Residue replacements in a nanobody designed against UPF0235 protein RF_1332

The target was UPF0235 protein RF_1332, with the sequence: MNKFYNYNSSSHQVLLNLKVKPNSKQNLISDFVIINNIPYLKLSIKATPEQGKANEEIINYLAKEWKLSRKDIEIIKGHTNSLKTILIKNIDEDYLNLIINSYIK

The starting nanobody (VHH), numbered sequentially rather than by an antibody scheme, was: ELQLVESGGGLVQAGGSLTVSCAASGRTFSIFAMAWSRQAPGKERELVAGILLDGRTFYADTVKGRFTISRDNAKNTLYLQMNSLKPEDTAMYYCAAYAENKSSRLGVKRYWGQGTQVTVSG

Predicted complex (target, then binder):
């Protein structure tokens, strides 16, 4: 089991925690940070936080970056909070592991 | 189907170097990532190194600083340069590729090669 995410092999789904900084100069995934013993993947997003614009841009950016379908990514916690949890559906575990490990320093 | 063929394995003395390669051929799909995994006798397969389309790389802690993954996109060929080899690096080394799946259900399909044996003596 990887400590940076919670993958369910029977459903091919993962829960991943994000720490989001809106109003940034560029969309960028950097690395993990540990907050209260929980790992969060840091993500800068250009969009403002208002009216769900940042949330929509998060989903669009991750889908493009990780070659996933937008419909398979959902924010399930923290819709109005910088600390968010996403659900990614229909993802191969080995592919996910490769993606996530590329951000671990 | 995308096919992966590894080569370059062999017998090498501890402390030595070896490069293994993996040629991708067949019907062309967009390849999003490639990786090397290895399996020693009696052990589970482990991910050794990976490289994503944007050039980012990953290395298992056991090989960091000794192994270098690289990719020639023009030839769809993946390389693993292995330096400072140790007996515990002895394994069958498998190439993997993660490519776009036109069915789109999973979005990505994983392809494996047949493997190339690396044996480190001494």
């Amino acid at each position: 089991m990887n400590k940076f995410y919670n993958y369910n092999s029977s459903s091919h789904q993962v829960l991943l925690n994000l720490k989001v900084k809106p109003n940034s100069k560029q969309n960028l995934i950097s690395d993990f940070v540990i907050i209260n013993n929980i790992p969060y993947l840091k993500l800068s997003i250009k969009a403002t936080p208002e009216q769900g614009k940042a949330n929509e841009e998060i989903i669009n950016y991750l889908a493009k970056e990780w070659k996933l379908s937008r419909k398979d990514i959902e924010i399930i916690k923290g819709h109005t909070n910088s600390l968010k949890t996403i659900l990614i559906k229909n993802i191969d575990e080995d592919y996910l592991n490769l993606i996530i490990n590329s951000y671990i320093k | 189907e995308l096919q992966l063929v590894e080569s370059g394995g062999g017998l090498v003395q501890a402390g030595g170097s070896l490069t293994v390669s993996c040629a991708a051929s067949g019907r062309t799909f967009s390849i999003f990532a490639m990786a090397w995994s290895r399996q020693a006798p009696g052990k589970e397969r482990e991910l050794v190194a990976g490289i994503l389309l944007d050039g980012r790389t990953f290395y298992a802690d056991t090989v960091k600083g000794r192994f270098t993954i690289s990719r020639d996109n023009a030839k769809n060929t993946l390389y693993l340069q292995m330096n400072s080899l140790k007996p515990e690096d002895t394994a069958m080394y498998y190439c993997a590729a993660y490519a776009e799946n036109k069915s789109s259900r999973l979005g990505v399909k994983r392809y494996w090669g047949q493997g190339t044996q690396v044996t480190v003596s001494g």

All structures and binding changes described here were predicted computationally, not observed experimentally.

The first step combined p.Ala33Gly in CDR1 of the binder with p.Phe58Tyr in CDR2. The predicted effect was neutral, so the starting design remained the parent sequence, the best design so far and the basis for the next step. Gly33 kept a marginal contact with target Leu98 but lost one with target Tyr95. Either ring at position 58 rested against target Asn101, suggesting that the added hydroxyl contributed little.

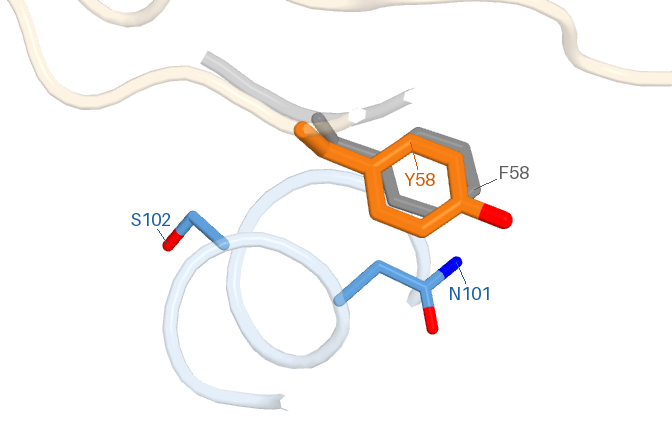
The p.Phe58Tyr replacement, with the old side chain in gray, the new one in orange, and target Asn101 and Ser102 in blue. The close-ups each come from a single predicted structure, whose polar contacts are dashed; the description keeps to bonds found in a majority of the models.

In step 2, p.Arg56His in CDR2 was predicted to be harmless but no improvement, and was not retained. The arginine had packed against and hydrogen-bonded to target Ser102 and Tyr103. Histidine preserved only the Tyr103 packing, which, together with a new contact between binder Leu52 and target Leu98, may have sufficed.

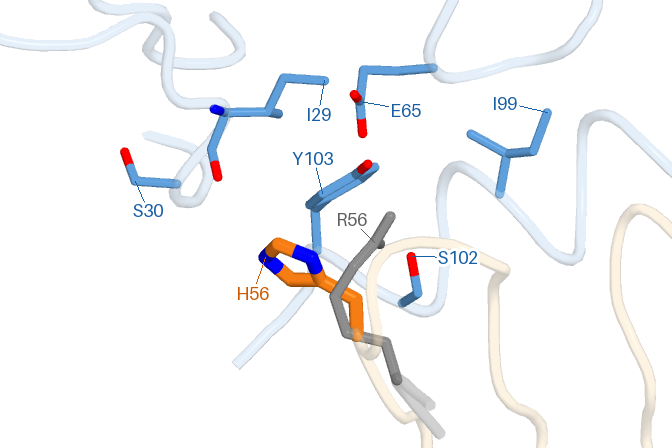
The p.Arg56His replacement near target Glu65, Ile99, Ser102 and Tyr103.

Step 3 paired p.Met34Leu in CDR1 with p.Arg105Asn in CDR3; predicted binding hardly changed, and the parent sequence stood. Both sites were peripheral: Leu34 just reached target Leu98, and Asn105 gave up a faint contact with target Asn90. Elsewhere, a new salt bridge from binder Arg110 to target Asp92 may have offset the separation of binder Leu52 from target Ile99.

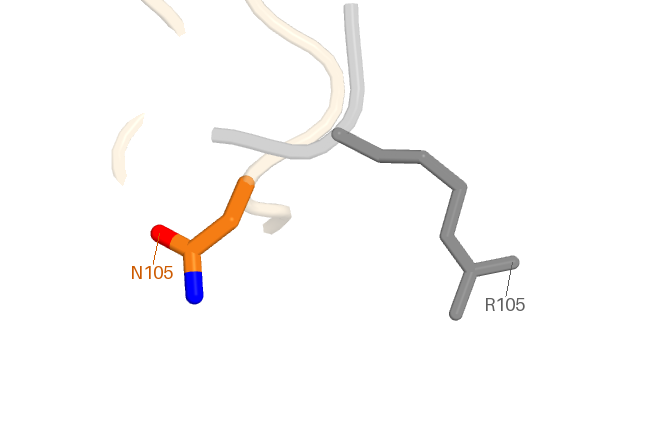
The p.Arg105Asn replacement, with the old binder overlaid on the new pose and no target residue close enough to draw.

The CDR3 replacement p.Tyr98Phe, in step 4, was predicted to boost binding and was carried forward. Both rings lay against target helix residues Asp94, Tyr95 and Leu98, and binder Leu106 lost its contact with target Asn90, so the contacts did not explain the gain. Possibly phenylalanine avoided the cost of partly burying a hydroxyl.

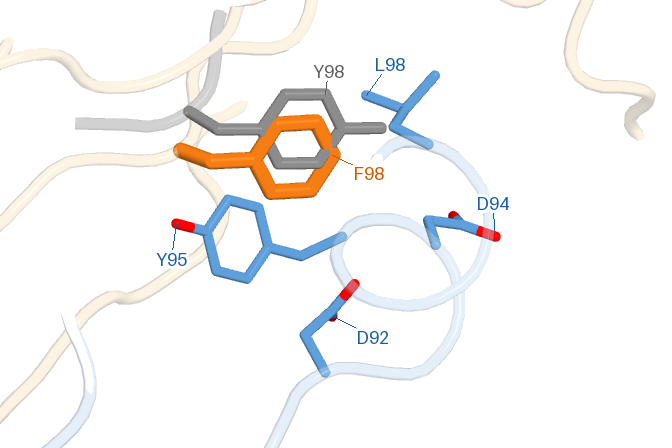
The p.Tyr98Phe replacement beside target Asp92, Asp94, Tyr95 and Leu98.

Step 5 introduced p.Phe32Val in CDR1, which had no appreciable predicted effect and was not kept. In the parent sequence Phe32 leaned on target Lys67, whereas valine met both Lys67 and Tyr95. A small branched side chain apparently served as well as a ring here.

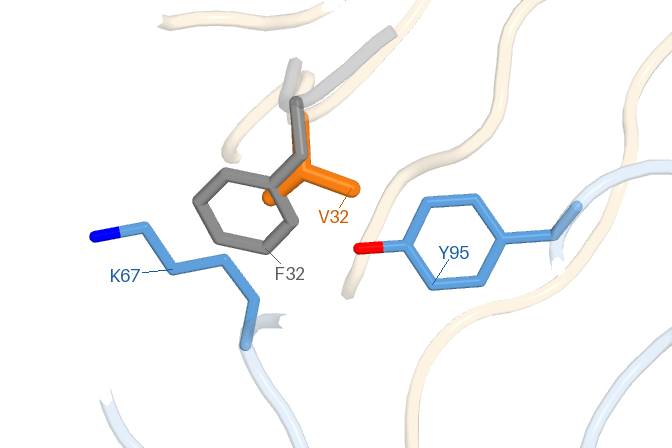
The p.Phe32Val replacement with target Lys67 and Tyr95.

For p.Arg56Asn in CDR2, step 6, the predicted effect was negative, and arginine stayed. Asparagine hydrogen-bonded to the side chain and backbone of target Ser102 but no longer packed against that residue or Tyr103. Renewed contact between binder Leu106 and target Asn90 did not compensate. Because the tolerated histidine had still reached Tyr103, covering this target ring seemed more valuable than hydrogen bonding to Ser102.

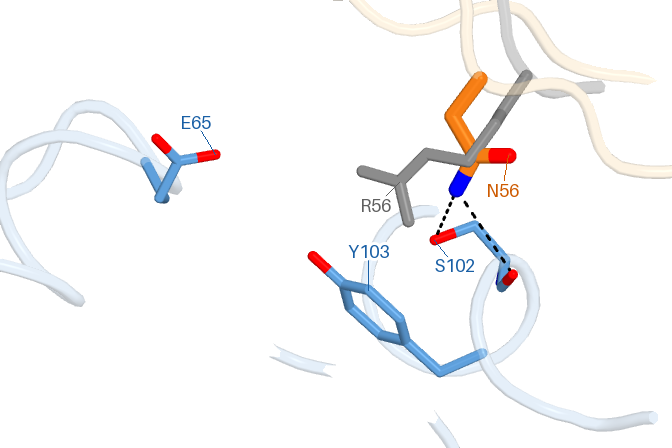
The p.Arg56Asn replacement near target Glu65, Ser102 and Tyr103.

Step 7 repeated p.Phe32Val alongside p.Leu106Phe in CDR3. The pair was predicted to be helpful and entered the parent sequence. Val32 again met target Lys67 and Tyr95. Whereas Leu106 had lacked a stable partner, the larger phenylalanine lay across target His12, Asn90 and Ile91. Binder Arg105 also gained a hydrogen bond to target Asn90, while binder Ala33 drew back from target Tyr95. Since valine alone had been neutral, the new ring probably supplied the gain.

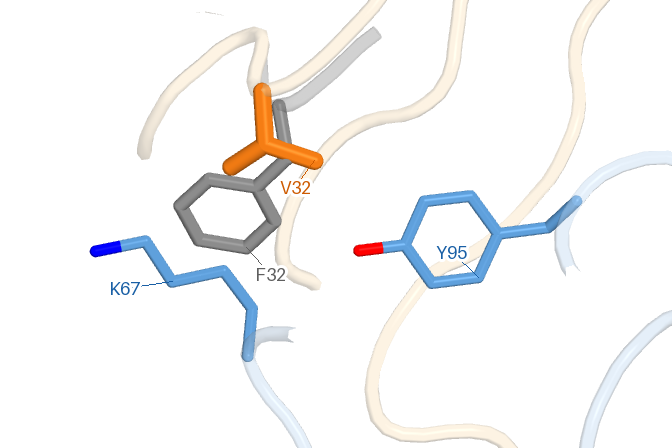
The p.Phe32Val replacement of step 7, with target Lys67 and Tyr95.

Step 8 made p.Leu52Val and p.Phe58Tyr in CDR2, with p.Asn101Ser and p.Arg105Thr in CDR3. Their joint predicted effect was positive, and all were adopted. Position 52 traded packing against target Leu98 for a glancing contact with target Ser102, and Tyr58 stayed on target Asn101. Binder residue 101 had no persistent partner in either form, and Thr105 still touched target Asn90 but without the hydrogen bond. These contacts offered no clear reason for the improvement.

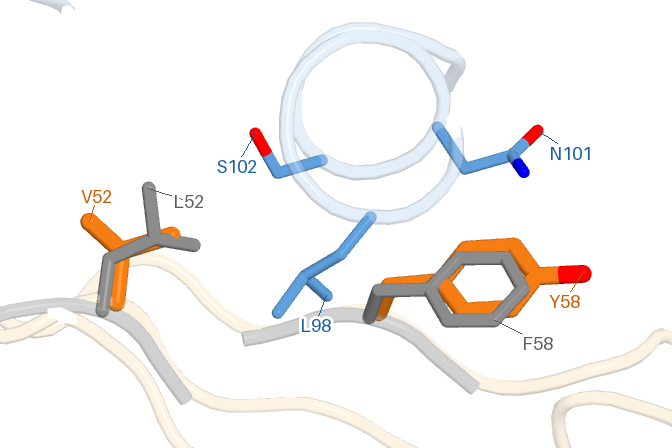
The p.Phe58Tyr and p.Leu52Val replacements near target Leu98, Asn101 and Ser102.

In step 9, p.Phe98Tyr and p.Thr105Gly, both in CDR3, were predicted to diminish binding greatly and were discarded. The restored tyrosine kept target Tyr95 and Leu98 but lost Asp94, glycine only grazed target Asn90, and binder Phe106 parted from target Asp92. The result agreed with the earlier preference for phenylalanine at binder position 98, although glycine may also have loosened the loop carrying Phe106.

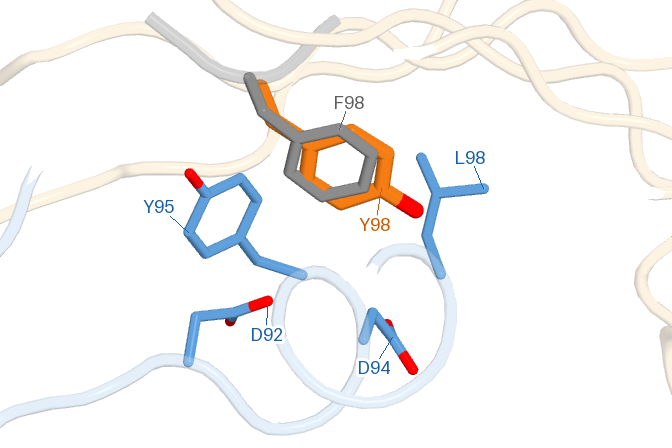
The p.Phe98Tyr replacement beside target Asp92, Asp94, Tyr95 and Leu98.

Step 10, p.Gly107Ser in CDR3, was predicted to boost binding and yielded a new parent sequence. Glycine had only brushed target Lys67 and Asn90, whereas serine sat against target Leu68 and hydrogen-bonded to the backbone of target Ser69. A short hydroxyl side chain seemed well suited to this target loop, where a backbone group was available as a partner.

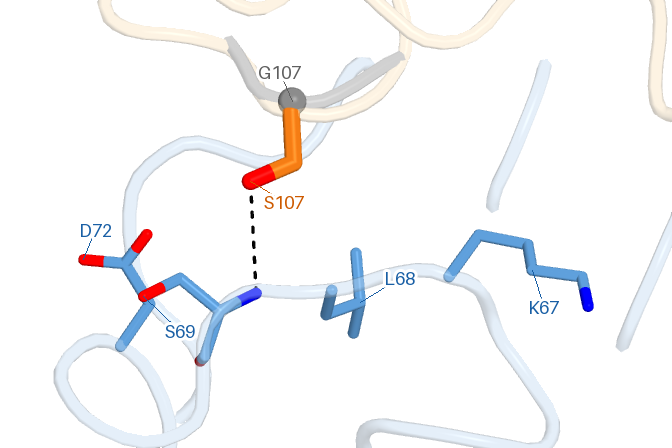
The p.Gly107Ser replacement with target Lys67, Leu68, Ser69 and Asp72.

Step 11 combined p.Ala35Asn in CDR1, p.Asp54Asn and p.Arg56Thr in CDR2, and p.Glu100Tyr in CDR3. The predicted effect was strongly negative, and none was kept. Asn35, like alanine, scarcely reached target Leu98, Asn54 removed a negative charge from beside target Glu65, and binder Val52 gained contact with target Leu98. However, Thr56 retained only packing against target Ser102, losing Tyr103 and the hydrogen bonds, and Tyr100 largely withdrew from target Lys67, whose charge glutamate had complemented. These losses plausibly outweighed any relief of repulsion.

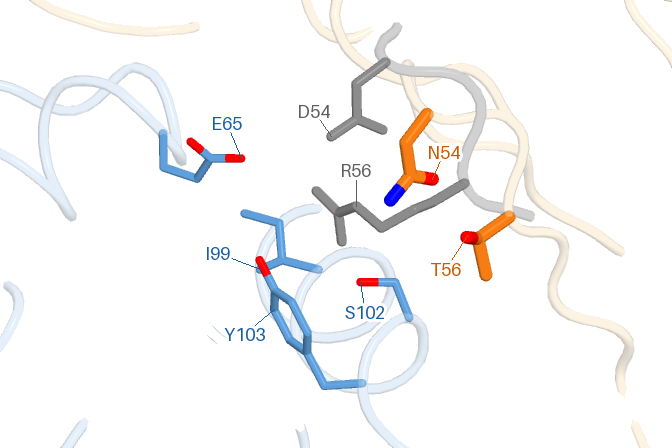
The p.Arg56Thr and p.Asp54Asn replacements near target Glu65, Ile99, Ser102 and Tyr103.

In step 12, p.Ser103Asp in CDR3 was predicted to make little difference, leaving the parent sequence in place. Neither side chain engaged the target consistently, which probably explained why the added charge was tolerated.

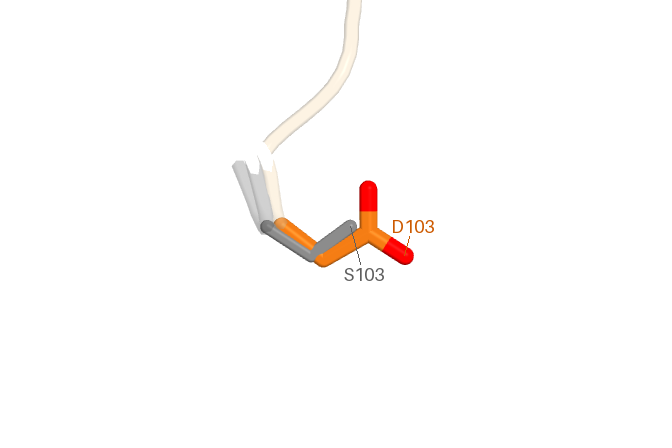
The p.Ser103Asp replacement, with no target residue near enough to show.

Step 13 brought together p.Tyr58Leu in CDR2 and p.Thr105Asn, p.Phe106Asn and p.Arg110Tyr in CDR3. The set was predicted to be very harmful and was rejected. Leu58 kept target Asn101 and added Leu98, but Asn105 left target Asn90 for a faint contact with Ser69. Asn106 abandoned the target patch of His12, Asn90, Ile91 and Asp92. Tyr110 lay against target Asp92 and Tyr95 and hydrogen-bonded to the Asp92 backbone, yet could not replace arginine's salt bridges to target Asp92 and Asp94. The loss of aromatic coverage and charge pairing probably outweighed gains elsewhere, including a salt bridge from binder Glu100 to target Lys67.

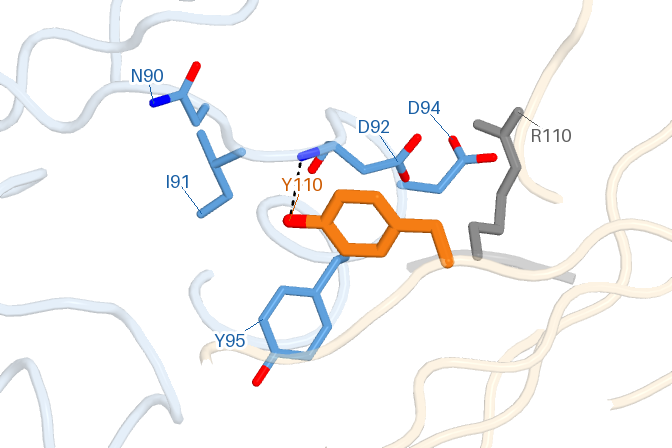
The p.Arg110Tyr replacement with target Asn90, Ile91, Asp92, Asp94 and Tyr95.

The CDR2 replacements p.Val52Ala and p.Thr57Ile, step 14, had a positive predicted effect and were both retained. Ala52 settled against target Leu98, where valine had only skimmed target Ser102, and Ile57 lost threonine's slight contact with that serine. Neighboring binder Leu53 now reached target Trp66, Lys67 and Tyr95, while binder Arg56 lost hydrogen bonds to target Ser102 and Tyr103. The loop appeared to have shifted in favor of hydrophobic burial, though neither replacement could be credited alone.

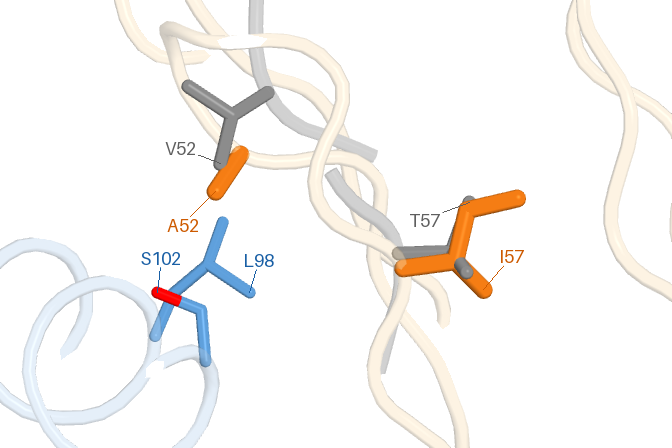
The p.Val52Ala and p.Thr57Ile replacements near target Leu98 and Ser102.

Step 15 comprised p.Ala33Ser in CDR1, p.Leu53Phe in CDR2, and p.Phe106His and p.Arg110Lys in CDR3. Together they were predicted to diminish binding sharply, and the parent sequence was unchanged. Ser33 made only light contacts, and Lys110 preserved the salt bridges to target Asp92 and Asp94. Phe53 kept target Trp66 and Ile99 but exchanged Lys67 and Tyr95 for Tyr103. His106 left the patch around target Ile91 and merely skirted target Lys67 to Ser69, while binder Thr105 lost target Asn90. Positions 53 and 106 were thus the likelier causes.

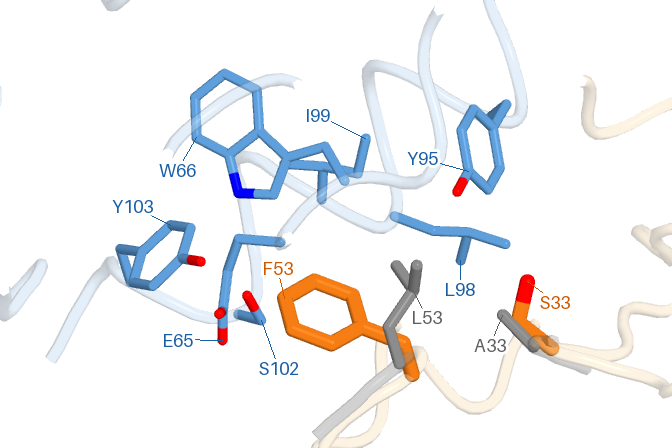
The p.Leu53Phe and p.Ala33Ser replacements among target Trp66, Tyr95, Leu98, Ile99 and Tyr103.

In step 16, p.Ala33Ile in CDR1 and p.Leu53Gln in CDR2 were predicted to be harmful and were set aside. Ile33 fitted more closely than alanine against target Tyr95 and Leu98, and binder Arg56 and Tyr58 gained interactions with target Ser102 and Leu98, respectively. Polar Gln53, however, lost all of leucine's contacts with target Trp66, Lys67, Tyr95 and Ile99. Uncovering this largely hydrophobic surface probably cost more than was gained.

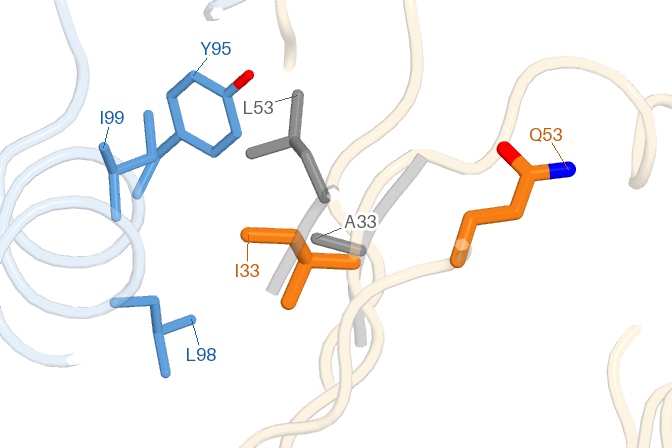
The p.Leu53Gln and p.Ala33Ile replacements near target Tyr95, Leu98 and Ile99, with the old binder overlaid on the new pose.

Step 17 joined p.Leu53Ser and p.Ile57Thr in CDR2 with p.Ser107Pro and p.Lys109Gln in CDR3. The predicted effect was negative, so none was carried forward. Ser53 vacated the surface that leucine had covered. Pro107 touched target Leu68 and Asn90 but, having no donor, lost the hydrogen bond to target Ser69. Binder positions 57 and 109 had no lasting contacts before or after, which pointed tentatively to the other two replacements.

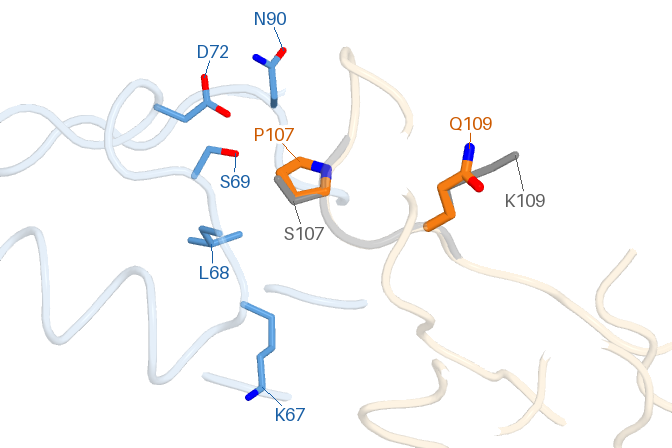
The p.Ser107Pro and p.Lys109Gln replacements with target Lys67, Leu68, Ser69, Asp72 and Asn90.

In step 18, p.Ala33Val in CDR1 and p.Arg56Asn in CDR2 were predicted to diminish binding markedly and were not adopted. Val33 pressed against target Tyr95 and Leu98, and binder Tyr58 also reached that leucine, but Asn56 lost target Tyr103 and the hydrogen bond to the Ser102 backbone. Binder Leu53 and Glu100 both separated from target Lys67. Asparagine had already been unfavorable alone, and extra bulk at position 33 may have displaced the adjacent loops.

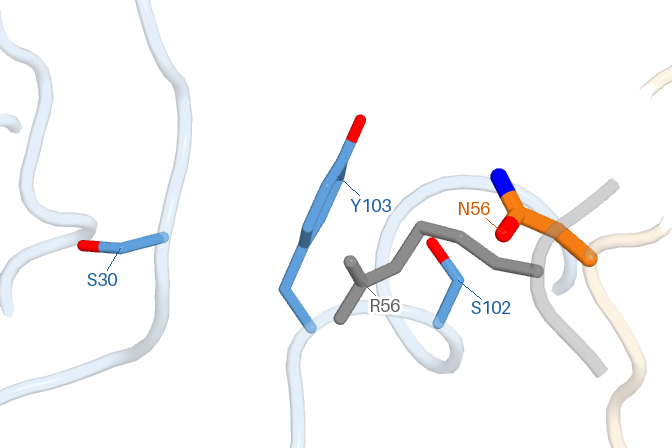
The p.Arg56Asn replacement near target Ser30, Ser102 and Tyr103.

The best design was that of step 14, which had a confidently modeled interface and was predicted to bind far better than the starting nanobody. It carried p.Phe32Val, p.Leu52Ala, p.Thr57Ile, p.Phe58Tyr, p.Tyr98Phe, p.Asn101Ser, p.Arg105Thr, p.Leu106Phe and p.Gly107Ser.

Its sequence was: ELQLVESGGGLVQAGGSLTVSCAASGRTFSIVAMAWSRQAPGKERELVAGIALDGRIYYADTVKGRFTISRDNAKNTLYLQMNSLKPEDTAMYYCAAFAESKSSTFSVKRYWGQGTQVTVSG

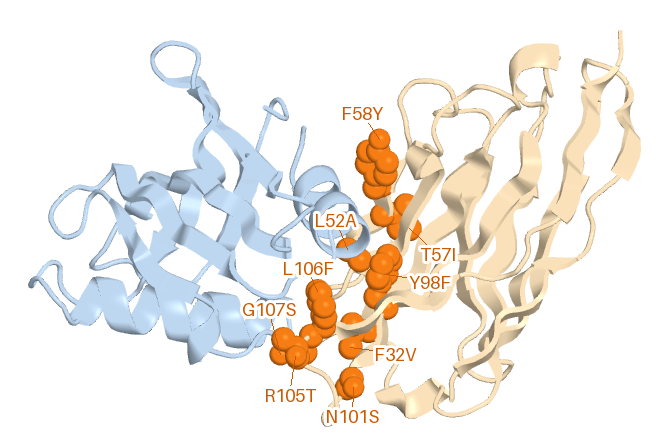
The final complex, with the target in pale blue, the binder in pale orange, and side chains that differ from the start as orange spheres.

Overall, the predictions favored nonpolar coverage of target Trp66, Tyr95, Leu98 and Ile99, supplied by leucine at binder position 53, a small neighbor at 52, and phenylalanine rather than tyrosine at 98. Around this core they favored a side chain at 56 able to reach target Tyr103, phenylalanine at 106 over target His12 and Asn90 to Asp92, and serine at 107 to bond with the backbone of target Ser69. A positive charge at 110 appeared to suit target Asp92 and Asp94. Binder position 32 accepted valine or phenylalanine, and 58 phenylalanine or tyrosine.

The predictions disfavored asparagine at binder position 56. Threonine there, polar residues at 53 or 106, phenylalanine at 53, residues larger than alanine at 33, glycine at 105, proline at 107 and tyrosine at 100 or 110 also appeared best avoided, although each was tested only in combination with other replacements.